# Mutating a minibinder against an AsnC family transcriptional regulator

The target, an AsnC family transcriptional regulator: MLDDLDRRLLDILSLNARISLKELAGAVGLSSPSTADRLRRLEDRGVITGFTVGVVPAALGYVLQAIVRVRPMPGMLHIVEKLIQDTPEIVECDKVTGDDCFIAKLLVRNMEQLDTILDRVAERAQTNTSIVKSTPVKRRLPPLDSGR

The starting binder, 83 residues long: MSEPYSFTYKRIPTKDRKKAIKKGKEYVKERGFIKDPNGYNILKSESKNGKIRYIIVAASKSKIAIKFLKKNGLKVEIVESIR

Co-folded model of the target and the binder:
Amino acid sequence: MLDDLDRRLLDILSLNARISLKELAGAVGLSSPSTADRLRRLEDRGVITGFTVGVVPAALGYVLQAIVRVRPMPGMLHIVEKLIQDTPEIVECDKVTGDDCFIAKLLVRNMEQLDTILDRVAERAQTNTSIVKSTPVKRRLPPLDSGR
Amino acid sequence: MSEPYSFTYKRIPTKDRKKAIKKGKEYVKERGFIKDPNGYNILKSESKNGKIRYIIVAASKSKIAIKFLKKNGLKVEIVESIR
Repeated sequence: MLDDLDRRLLDILSLNARISLKELAGAVGLSSPSTADRLRRLEDRGVITGFTVGVVPAALGYVLQAIVRVRPMPGMLHIVEKLIQDTPEIVECDKVTGDDCFIAKLLVRNMEQLDTILDRVAERAQTNTSIVKSTPVKRRLPPLDSGR
Repeated sequence: MSEPYSFTYKRIPTKDRKKAIKKGKEYVKERGFIKDPNGYNILKSESKNGKIRYIIVAASKSKIAIKFLKKNGLKVEIVESIR
């Protein structure tokens, strides 16, 4: 489906999305028009989902990080899921198999904000909260190269 | 440099002290609950605006949890120890 040139384009863009078209084309051995056409096709196919900016949350005052495991009480799954979706300080959440239904990552400014968020779900779910010590690996893409 | 705060706690969804102790004792019996050979503590926390919350922590993590919560502006006391 993806060829080697497509994978190389994605690798380069994942490290520097502000690279010029000319420089990108040079790096993969294509003309600028051919490179632009490949990028357009990757976007049209939904392989490239978009471009964004990375931000350090602590610079915005989000200095407290927690992982919250949320187990809704019987009959409360849908309500709790909606509460999670409506809470912007929950920056990631997976619905998982096993004893817990949701694993959420919260970024908050202080303990009062964390407690307020936990209050929203407390009547409808059991919660286990872990205060994050460090993040040895920040969010990143998996290997994009088939030769890995 | 100060010790990083790392602990896990479970909320007990009640404001009532006696009910919190009863529920806490039930929670520690549940399958998959946090294991600690030294037992558990039930903590009462009180925010600056007087909001009362009860949590369970492993006994081995209680000093770290209390230090963290107090550093973050909460009044904290142990209300029950469970072996």

The site combines a target helix, carrying Met111, Glu112, Asp115, Leu118 and Asp119, with a target strand running from Gln126 to Ile131. The binder's first strand pairs with that strand, while its second helix rests against Met111.

All structures here are computed, so every effect on binding is a prediction rather than a measurement. Each round mutates the best design so far, the template, and is judged against it.

## The target helix and its surroundings

Round 1 puts glutamate in place of the binder's Arg11 and valine in place of Leu74. Arg11 forms salt bridges with target Asp115 and Asp119 and lies against Leu118, while Leu74 only grazes target Met111 and Asp115. The result is a large predicted loss, with no reliable docking. Charge repulsion between Glu11 and the aspartates is the likely cause, though the valine may contribute.

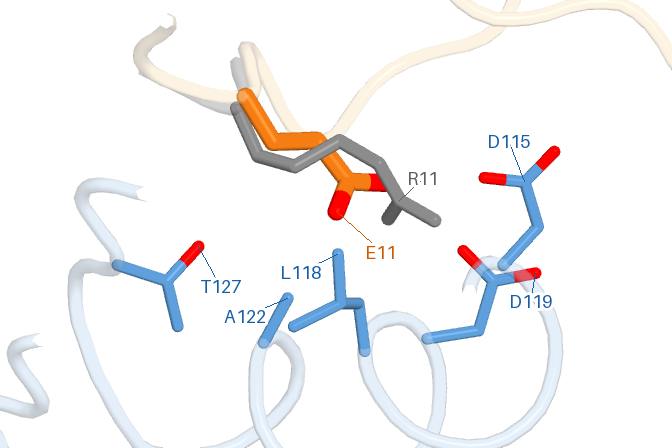
Glutamate in place of Arg11 near target Asp115, Leu118 and Asp119, with the old side chain gray, the new one orange and target residues blue. The close-ups each come from a single predicted structure, whose polar contacts are dashed; a bond that most other predictions lack is treated as absent in the text.

Round 2 tries glycine in place of Pro4, which leans on target Lys133, and glutamine in place of Asn72, which touches target Met111. The design is predicted to bind more tightly and becomes the template. Gln72 adds a hydrogen bond to the backbone of Met111, plausibly through its longer reach. Gly4 largely lets go of Lys133, but its flexibility may help binder Ser2 and Ser6 make their new hydrogen bonds to the target backbone. Either mutation could be responsible.

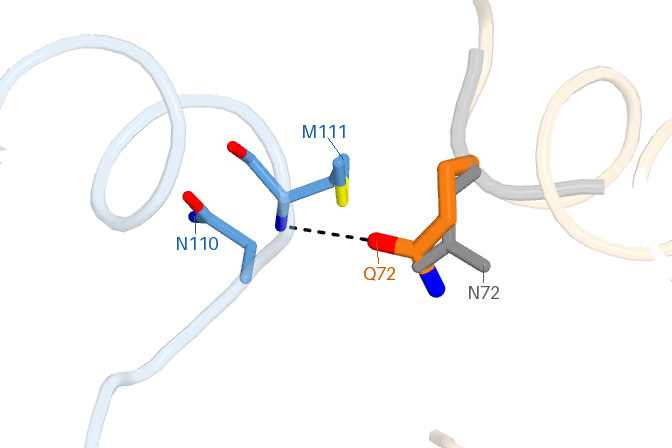
Glutamine in place of Asn72, beside target Asn110 and Met111.

Round 3 has proline in place of Ser47, which brushes target Glu112, and glutamate in place of Arg53, which pairs with target Asp115 and Asp119. The modelled interaction gets much weaker, and the binder finds no dependable position. Again an acid replaces an arginine facing the aspartates, although proline could also disrupt the binder's second strand.

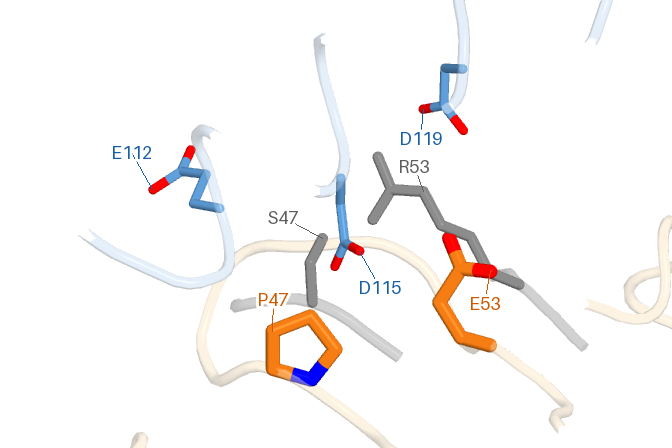
Glutamate in place of Arg53 and proline in place of Ser47, with target Glu112, Asp115 and Asp119.

Round 4 places lysine in place of Gln72, the hydrogen bond partner of target Met111, and glutamine in place of Leu74, which sits at the fringe of that methionine. Predicted binding falls sharply, leaving no trustworthy complex to inspect. A charge and a polar group together may be a poor match for this greasy spot.

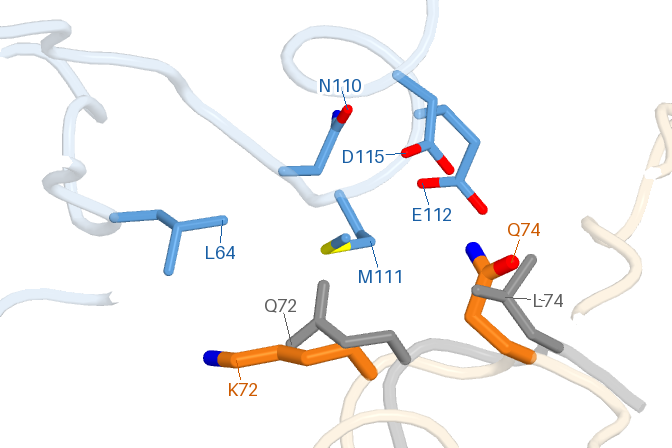
Lysine in place of Gln72 and glutamine in place of Leu74, around target Leu64, Met111 and Asp115.

Round 5 uses histidine in place of Tyr5, which skims target Ile131 through Lys133, and isoleucine in place of Leu74, still in light contact with target Met111. Predicted binding is essentially unchanged, so the template stays. Ile74 settles against Met111, while His5 makes no lasting contact and binder Ser2 loses its hydrogen bond. Small effects may be cancelling.

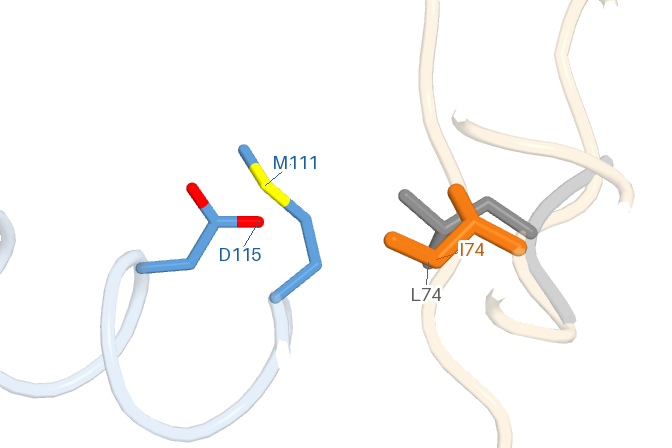
Isoleucine in place of Leu74, next to target Met111 and Asp115.

Round 6 introduces tryptophan in place of both Arg11, the partner of the target aspartates, and Phe68, which rests on target Leu64 and Ile131. This variant is predicted to bind far more weakly and has no convincing pose. Tryptophan cannot supply the salt bridges, and either bulky ring might crowd the interface.

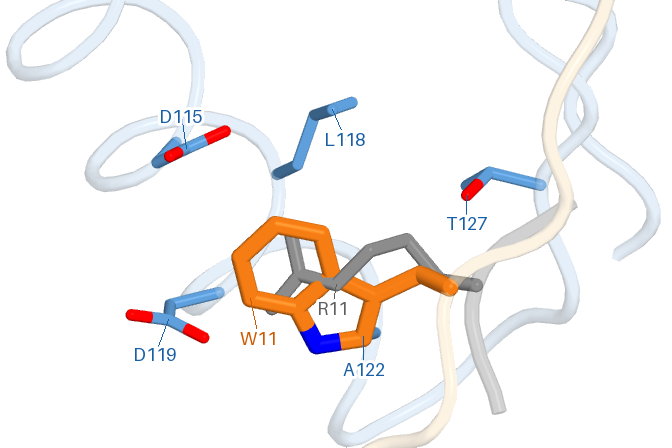
Tryptophan in place of Arg11, among target Asp115, Leu118 and Asp119.

Round 7 brings lysine in place of Glu30, now only loosely near target Arg71 and Gln126, and tyrosine in place of Leu69, which lies on target Met111. A predicted loss follows, and both are dropped. Tyr69 still meets Met111, but binder Ser6 loses its hydrogen bond to target Ile131. Lys30 may be unwelcome near Arg71, though the contacts do not settle the cause.

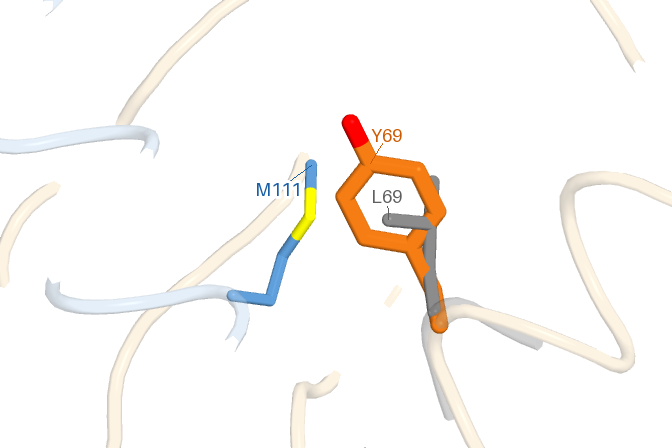
Tyrosine in place of Leu69, beside target Met111.

## Along the target strand

Round 8 tests arginine in place of Lys10, which hydrogen-bonds to target Gln126 and Asn128, and aspartate in place of Tyr27, which leans on Gln126. The modelled interaction holds about level, and the template is retained. Arg10 keeps the bond to Asn128, binder Glu30 picks up one to Gln126, and Asp27 loses touch with the target. These polar neighbors appear able to trade partners.

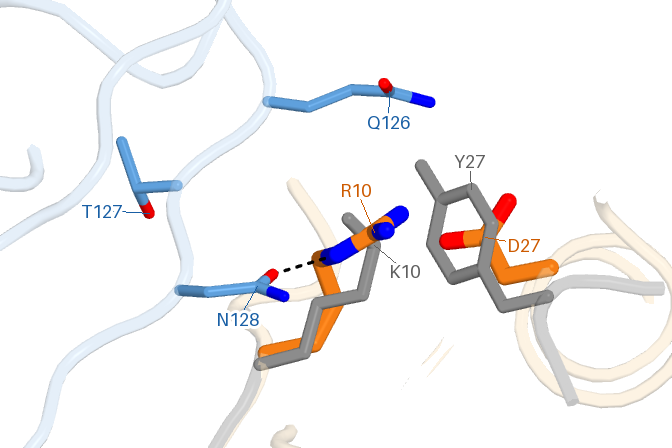
Arginine in place of Lys10 and aspartate in place of Tyr27, near target Gln126 and Asn128.

Round 9 puts methionine in place of Phe7, which meets target Ile131 through both packing and backbone pairing, and proline in place of Thr8, which hydrogen-bonds to target Ser130. The predicted loss is large, and no reliable binding mode remains. Proline lacks a backbone NH and fits strands poorly, so it may spoil the pairing, but the missing phenyl ring could matter too.

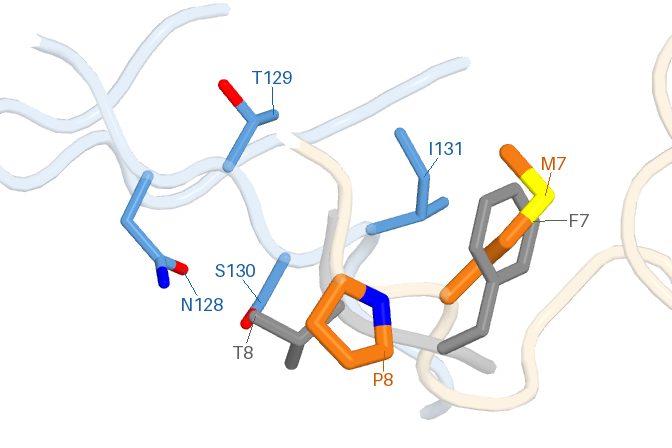
Methionine in place of Phe7 and proline in place of Thr8, along target Asn128 through Ile131.

Round 10 has phenylalanine in place of Tyr9, which nestles among target Met111, Leu118, Thr129 and Ile131, and glutamine in place of Gly32, which has no regular target contact. The modelled interaction gets stronger, making this the new template. Phe9 keeps the same neighbors and the backbone pairing with Thr129, while Gln32 hydrogen-bonds to target Arg71. Removing a hydroxyl from a mostly nonpolar pocket and adding a polar contact are both plausible contributors.

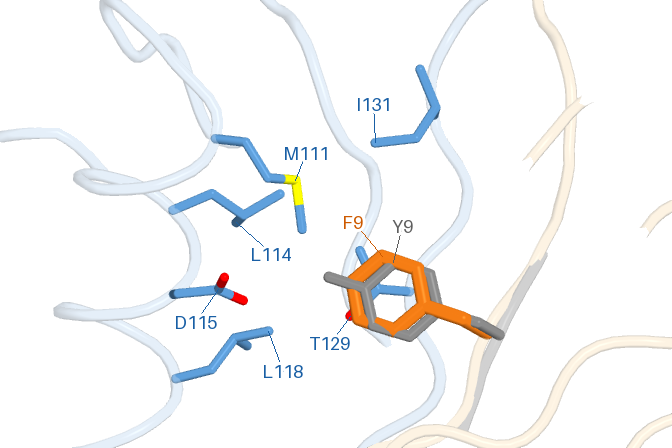
Phenylalanine in place of Tyr9, surrounded by target Met111, Leu114, Leu118, Thr129 and Ile131.

## The rim of the interface

Round 11 tries aspartate in place of Ser47, at the edge of target Glu112, and tyrosine in place of Leu74, which by now lies against target Met111. The pair gives a predicted gain and is carried forward. Tyr74 covers Met111 and hydrogen-bonds to target Asp115, while binder Asn49 gains a bond to Glu112. Asp47 sits near the like charge of Glu112, so the tyrosine looks the likelier contributor, although neither is tested alone.

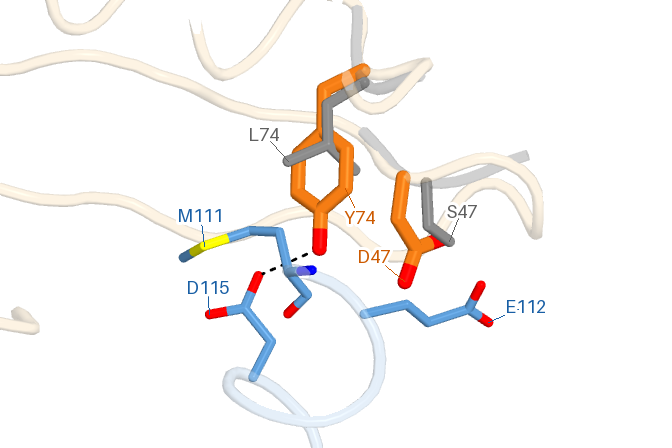
Tyrosine in place of Leu74 and aspartate in place of Ser47, with target Met111, Glu112 and Asp115.

Round 12 uses glycine in place of Ser6, which hydrogen-bonds to the backbone of target Ile131 and touches Lys133, and threonine in place of Ser45, which makes no steady contact. There is no clear predicted change, and neither is kept. Gly6 barely reaches the target and Thr45 stays clear, suggesting that the serine's hydrogen bond is dispensable.

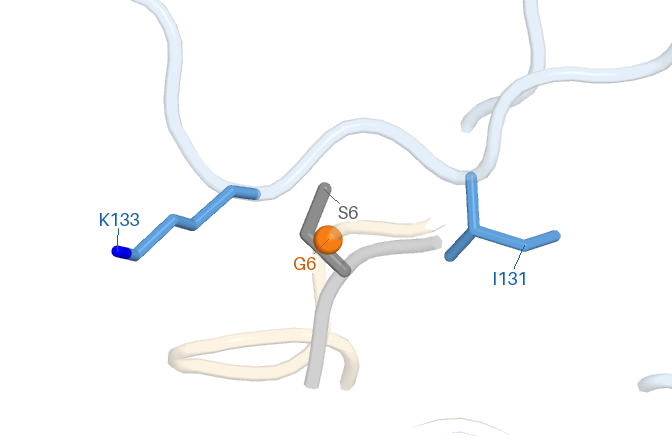
Glycine in place of Ser6, beside target Ile131 and Lys133.

Round 13 introduces alanine in place of Tyr27, which rests on target Gln126, and proline in place of Lys48, a loop residue with no lasting target partner. The variant is predicted to bind about as well as the template, which stands. Ala27 loses the contact, Pro48 grazes target Glu112, and binder Gln32 releases target Arg71. Together with round 8, this suggests the Tyr27 ring adds little.

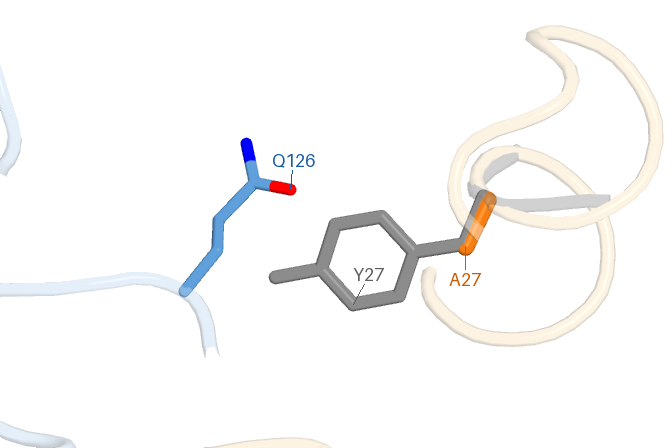
Alanine in place of Tyr27, near target Gln126.

Round 14 combines glycine in place of Ser6, the neighbor of target Ile131 and Lys133, with proline in place of the unengaged Lys48. Predicted binding again barely moves, and the template is unchanged. Both new residues only brush the target, consistent with these being forgiving loop positions.

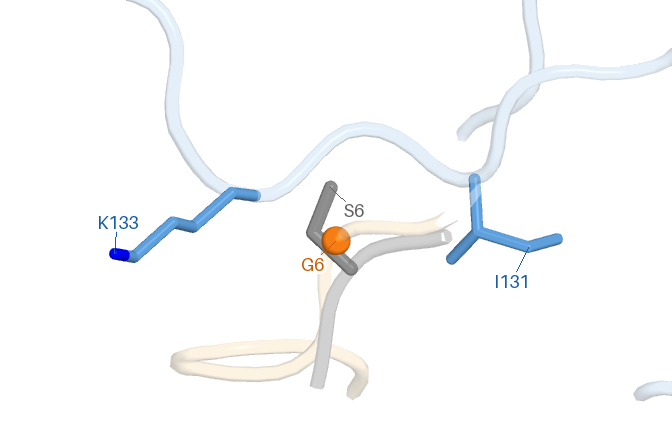
Glycine in place of Ser6, shown with target Ile131 and Lys133.

Round 15 brings glycine in place of Arg31 and glutamate in place of Lys67, neither of which regularly touches the target. The modelled interaction stays much the same, so neither is adopted. The replacements also stay clear of the target, which suggests that charge matters less away from the contact surface.

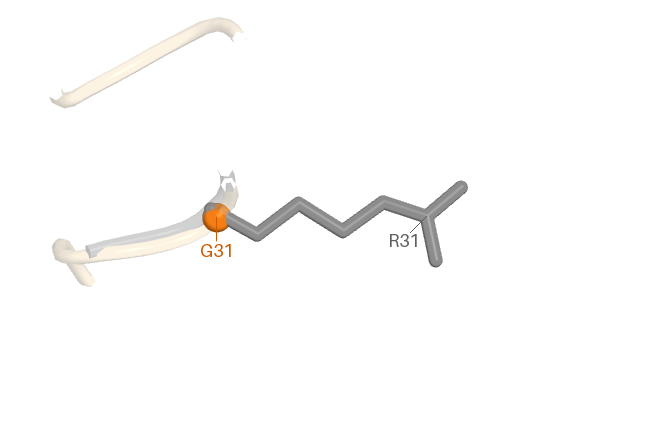
Glycine in place of Arg31, with no target residue close enough to be drawn.

## The binder's first strand and its neighbors

Round 16 puts lysine in place of Arg11, which bridges target Asp115 and Asp119, and histidine in place of Gln72, which hydrogen-bonds to the backbone of target Met111. The design is predicted to bind much more weakly. Lys11 keeps the salt bridge to Asp119 but loses Asp115, and His72 touches Met111 without the hydrogen bond. Arginine's broad guanidinium group probably spans the aspartates in a way lysine cannot, though the histidine may share the blame.

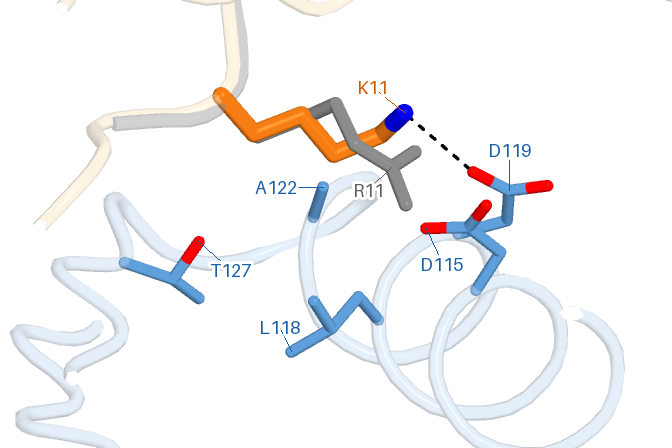
Lysine in place of Arg11, facing target Asp115, Leu118, Asp119 and Ala122.

Round 17 tests lysine in place of Phe7, which lies on target Ile131, and aspartate in place of Asn49, which hydrogen-bonds to target Glu112. A steep predicted loss results, with no credible docked structure. Lysine removes an aromatic contact and Asp49 would put an acid beside Glu112, so either could be the cause.

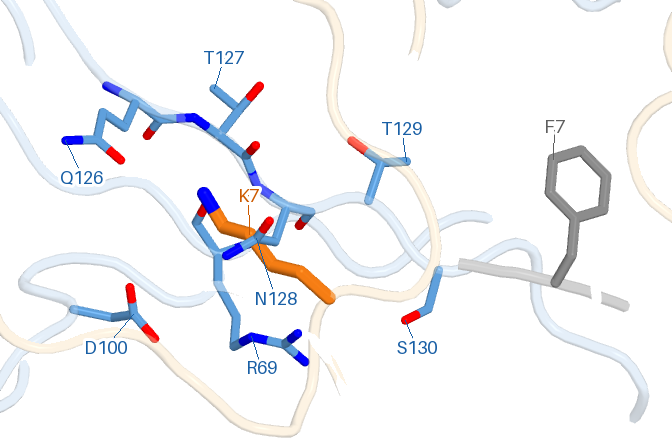
Lysine in place of Phe7, with the variant laid onto the earlier design's pose, near target Arg69 and Gln126 through Ser130.

Round 18 has glutamine in place of Thr8, the partner of target Ser130, and threonine in place of Phe9, which packs among target Met111, Leu118, Thr129 and Ile131. The modelled interaction gets far weaker. Thr9 keeps its backbone bond to Thr129 but none of the packing, Gln8 loses the bond to Ser130, and binder Phe7 comes away from Ile131. Threonine is probably too small for a pocket that both phenylalanine and tyrosine can fill.

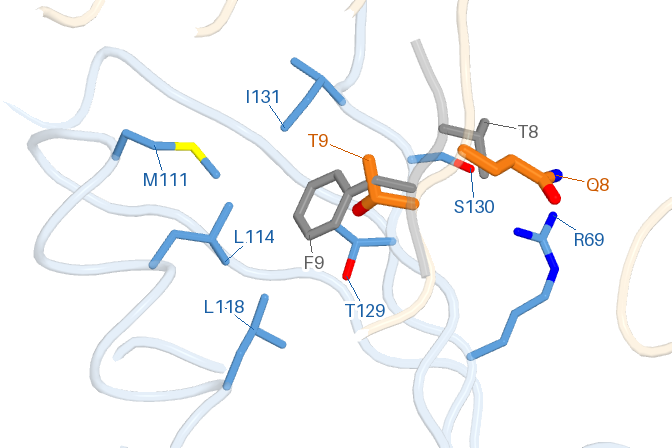
Threonine in place of Phe9 and glutamine in place of Thr8, with target Met111, Leu118, Thr129, Ser130 and Ile131.

Round 19 tries leucine in place of Lys10, which hydrogen-bonds to target Gln126 and touches Asn128, and lysine in place of Arg11, the bridge between the target aspartates. The predicted loss is large, and the template stays. Leu10 only packs against Gln126, and Lys11 again holds Asp119 while missing Asp115. That repeats round 16 with a different companion mutation, strengthening the inference that arginine's shape matters as well as its charge.

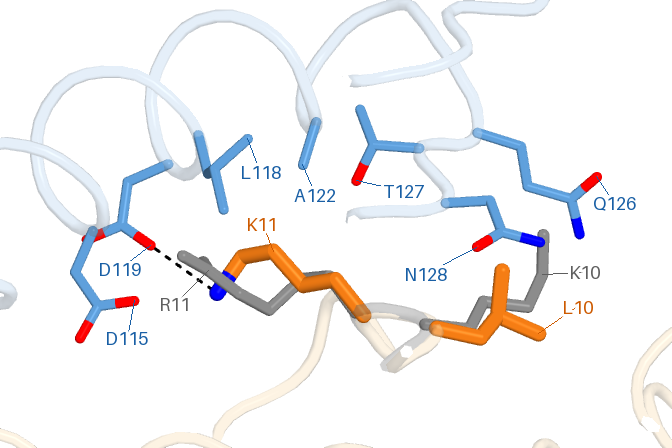
Lysine in place of Arg11 and leucine in place of Lys10, near target Asp115, Asp119, Gln126 and Asn128.

## What this target wants

The best design is the template from round 11: MSEGYSFTFKRIPTKDRKKAIKKGKEYVKERQFIKDPNGYNILKSEDKNGKIRYIIVAASKSKIAIKFLKKQGYKVEIVESIR

It carries Gly4, Phe9, Gln32, Asp47, Gln72 and Tyr74, and is predicted to bind far more tightly than the starting binder, with a confidently modelled interface.

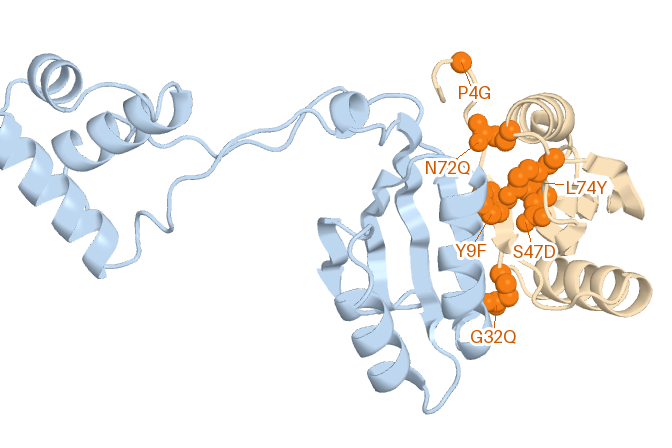
The whole final complex, with the target pale blue, the binder pale orange and the side chains that differ from the start as orange spheres.

Since the mutations come in pairs, advice on single positions is inference. The predictions favor a binder strand paired with the target's, with phenylalanine at position 7, threonine at 8 facing target Ser130, and an aromatic ring at 9 filling the pocket by target Leu118 and Ile131. Position 10 seems to suit lysine or arginine.

Target Asp115 and Asp119 call for arginine at binder positions 11 and 53. Around target Met111, the models favor hydrophobic cover from binder Phe68 and Leu69, plus side chains that both pack and hydrogen-bond, namely Gln72 and Tyr74. Binder positions 6, 27, 31, 45, 48 and 67 appear tolerant.

The predictions argue against acids facing the target aspartates, proline in the pairing strand, a small side chain at position 9, and replacing Arg11, even with lysine.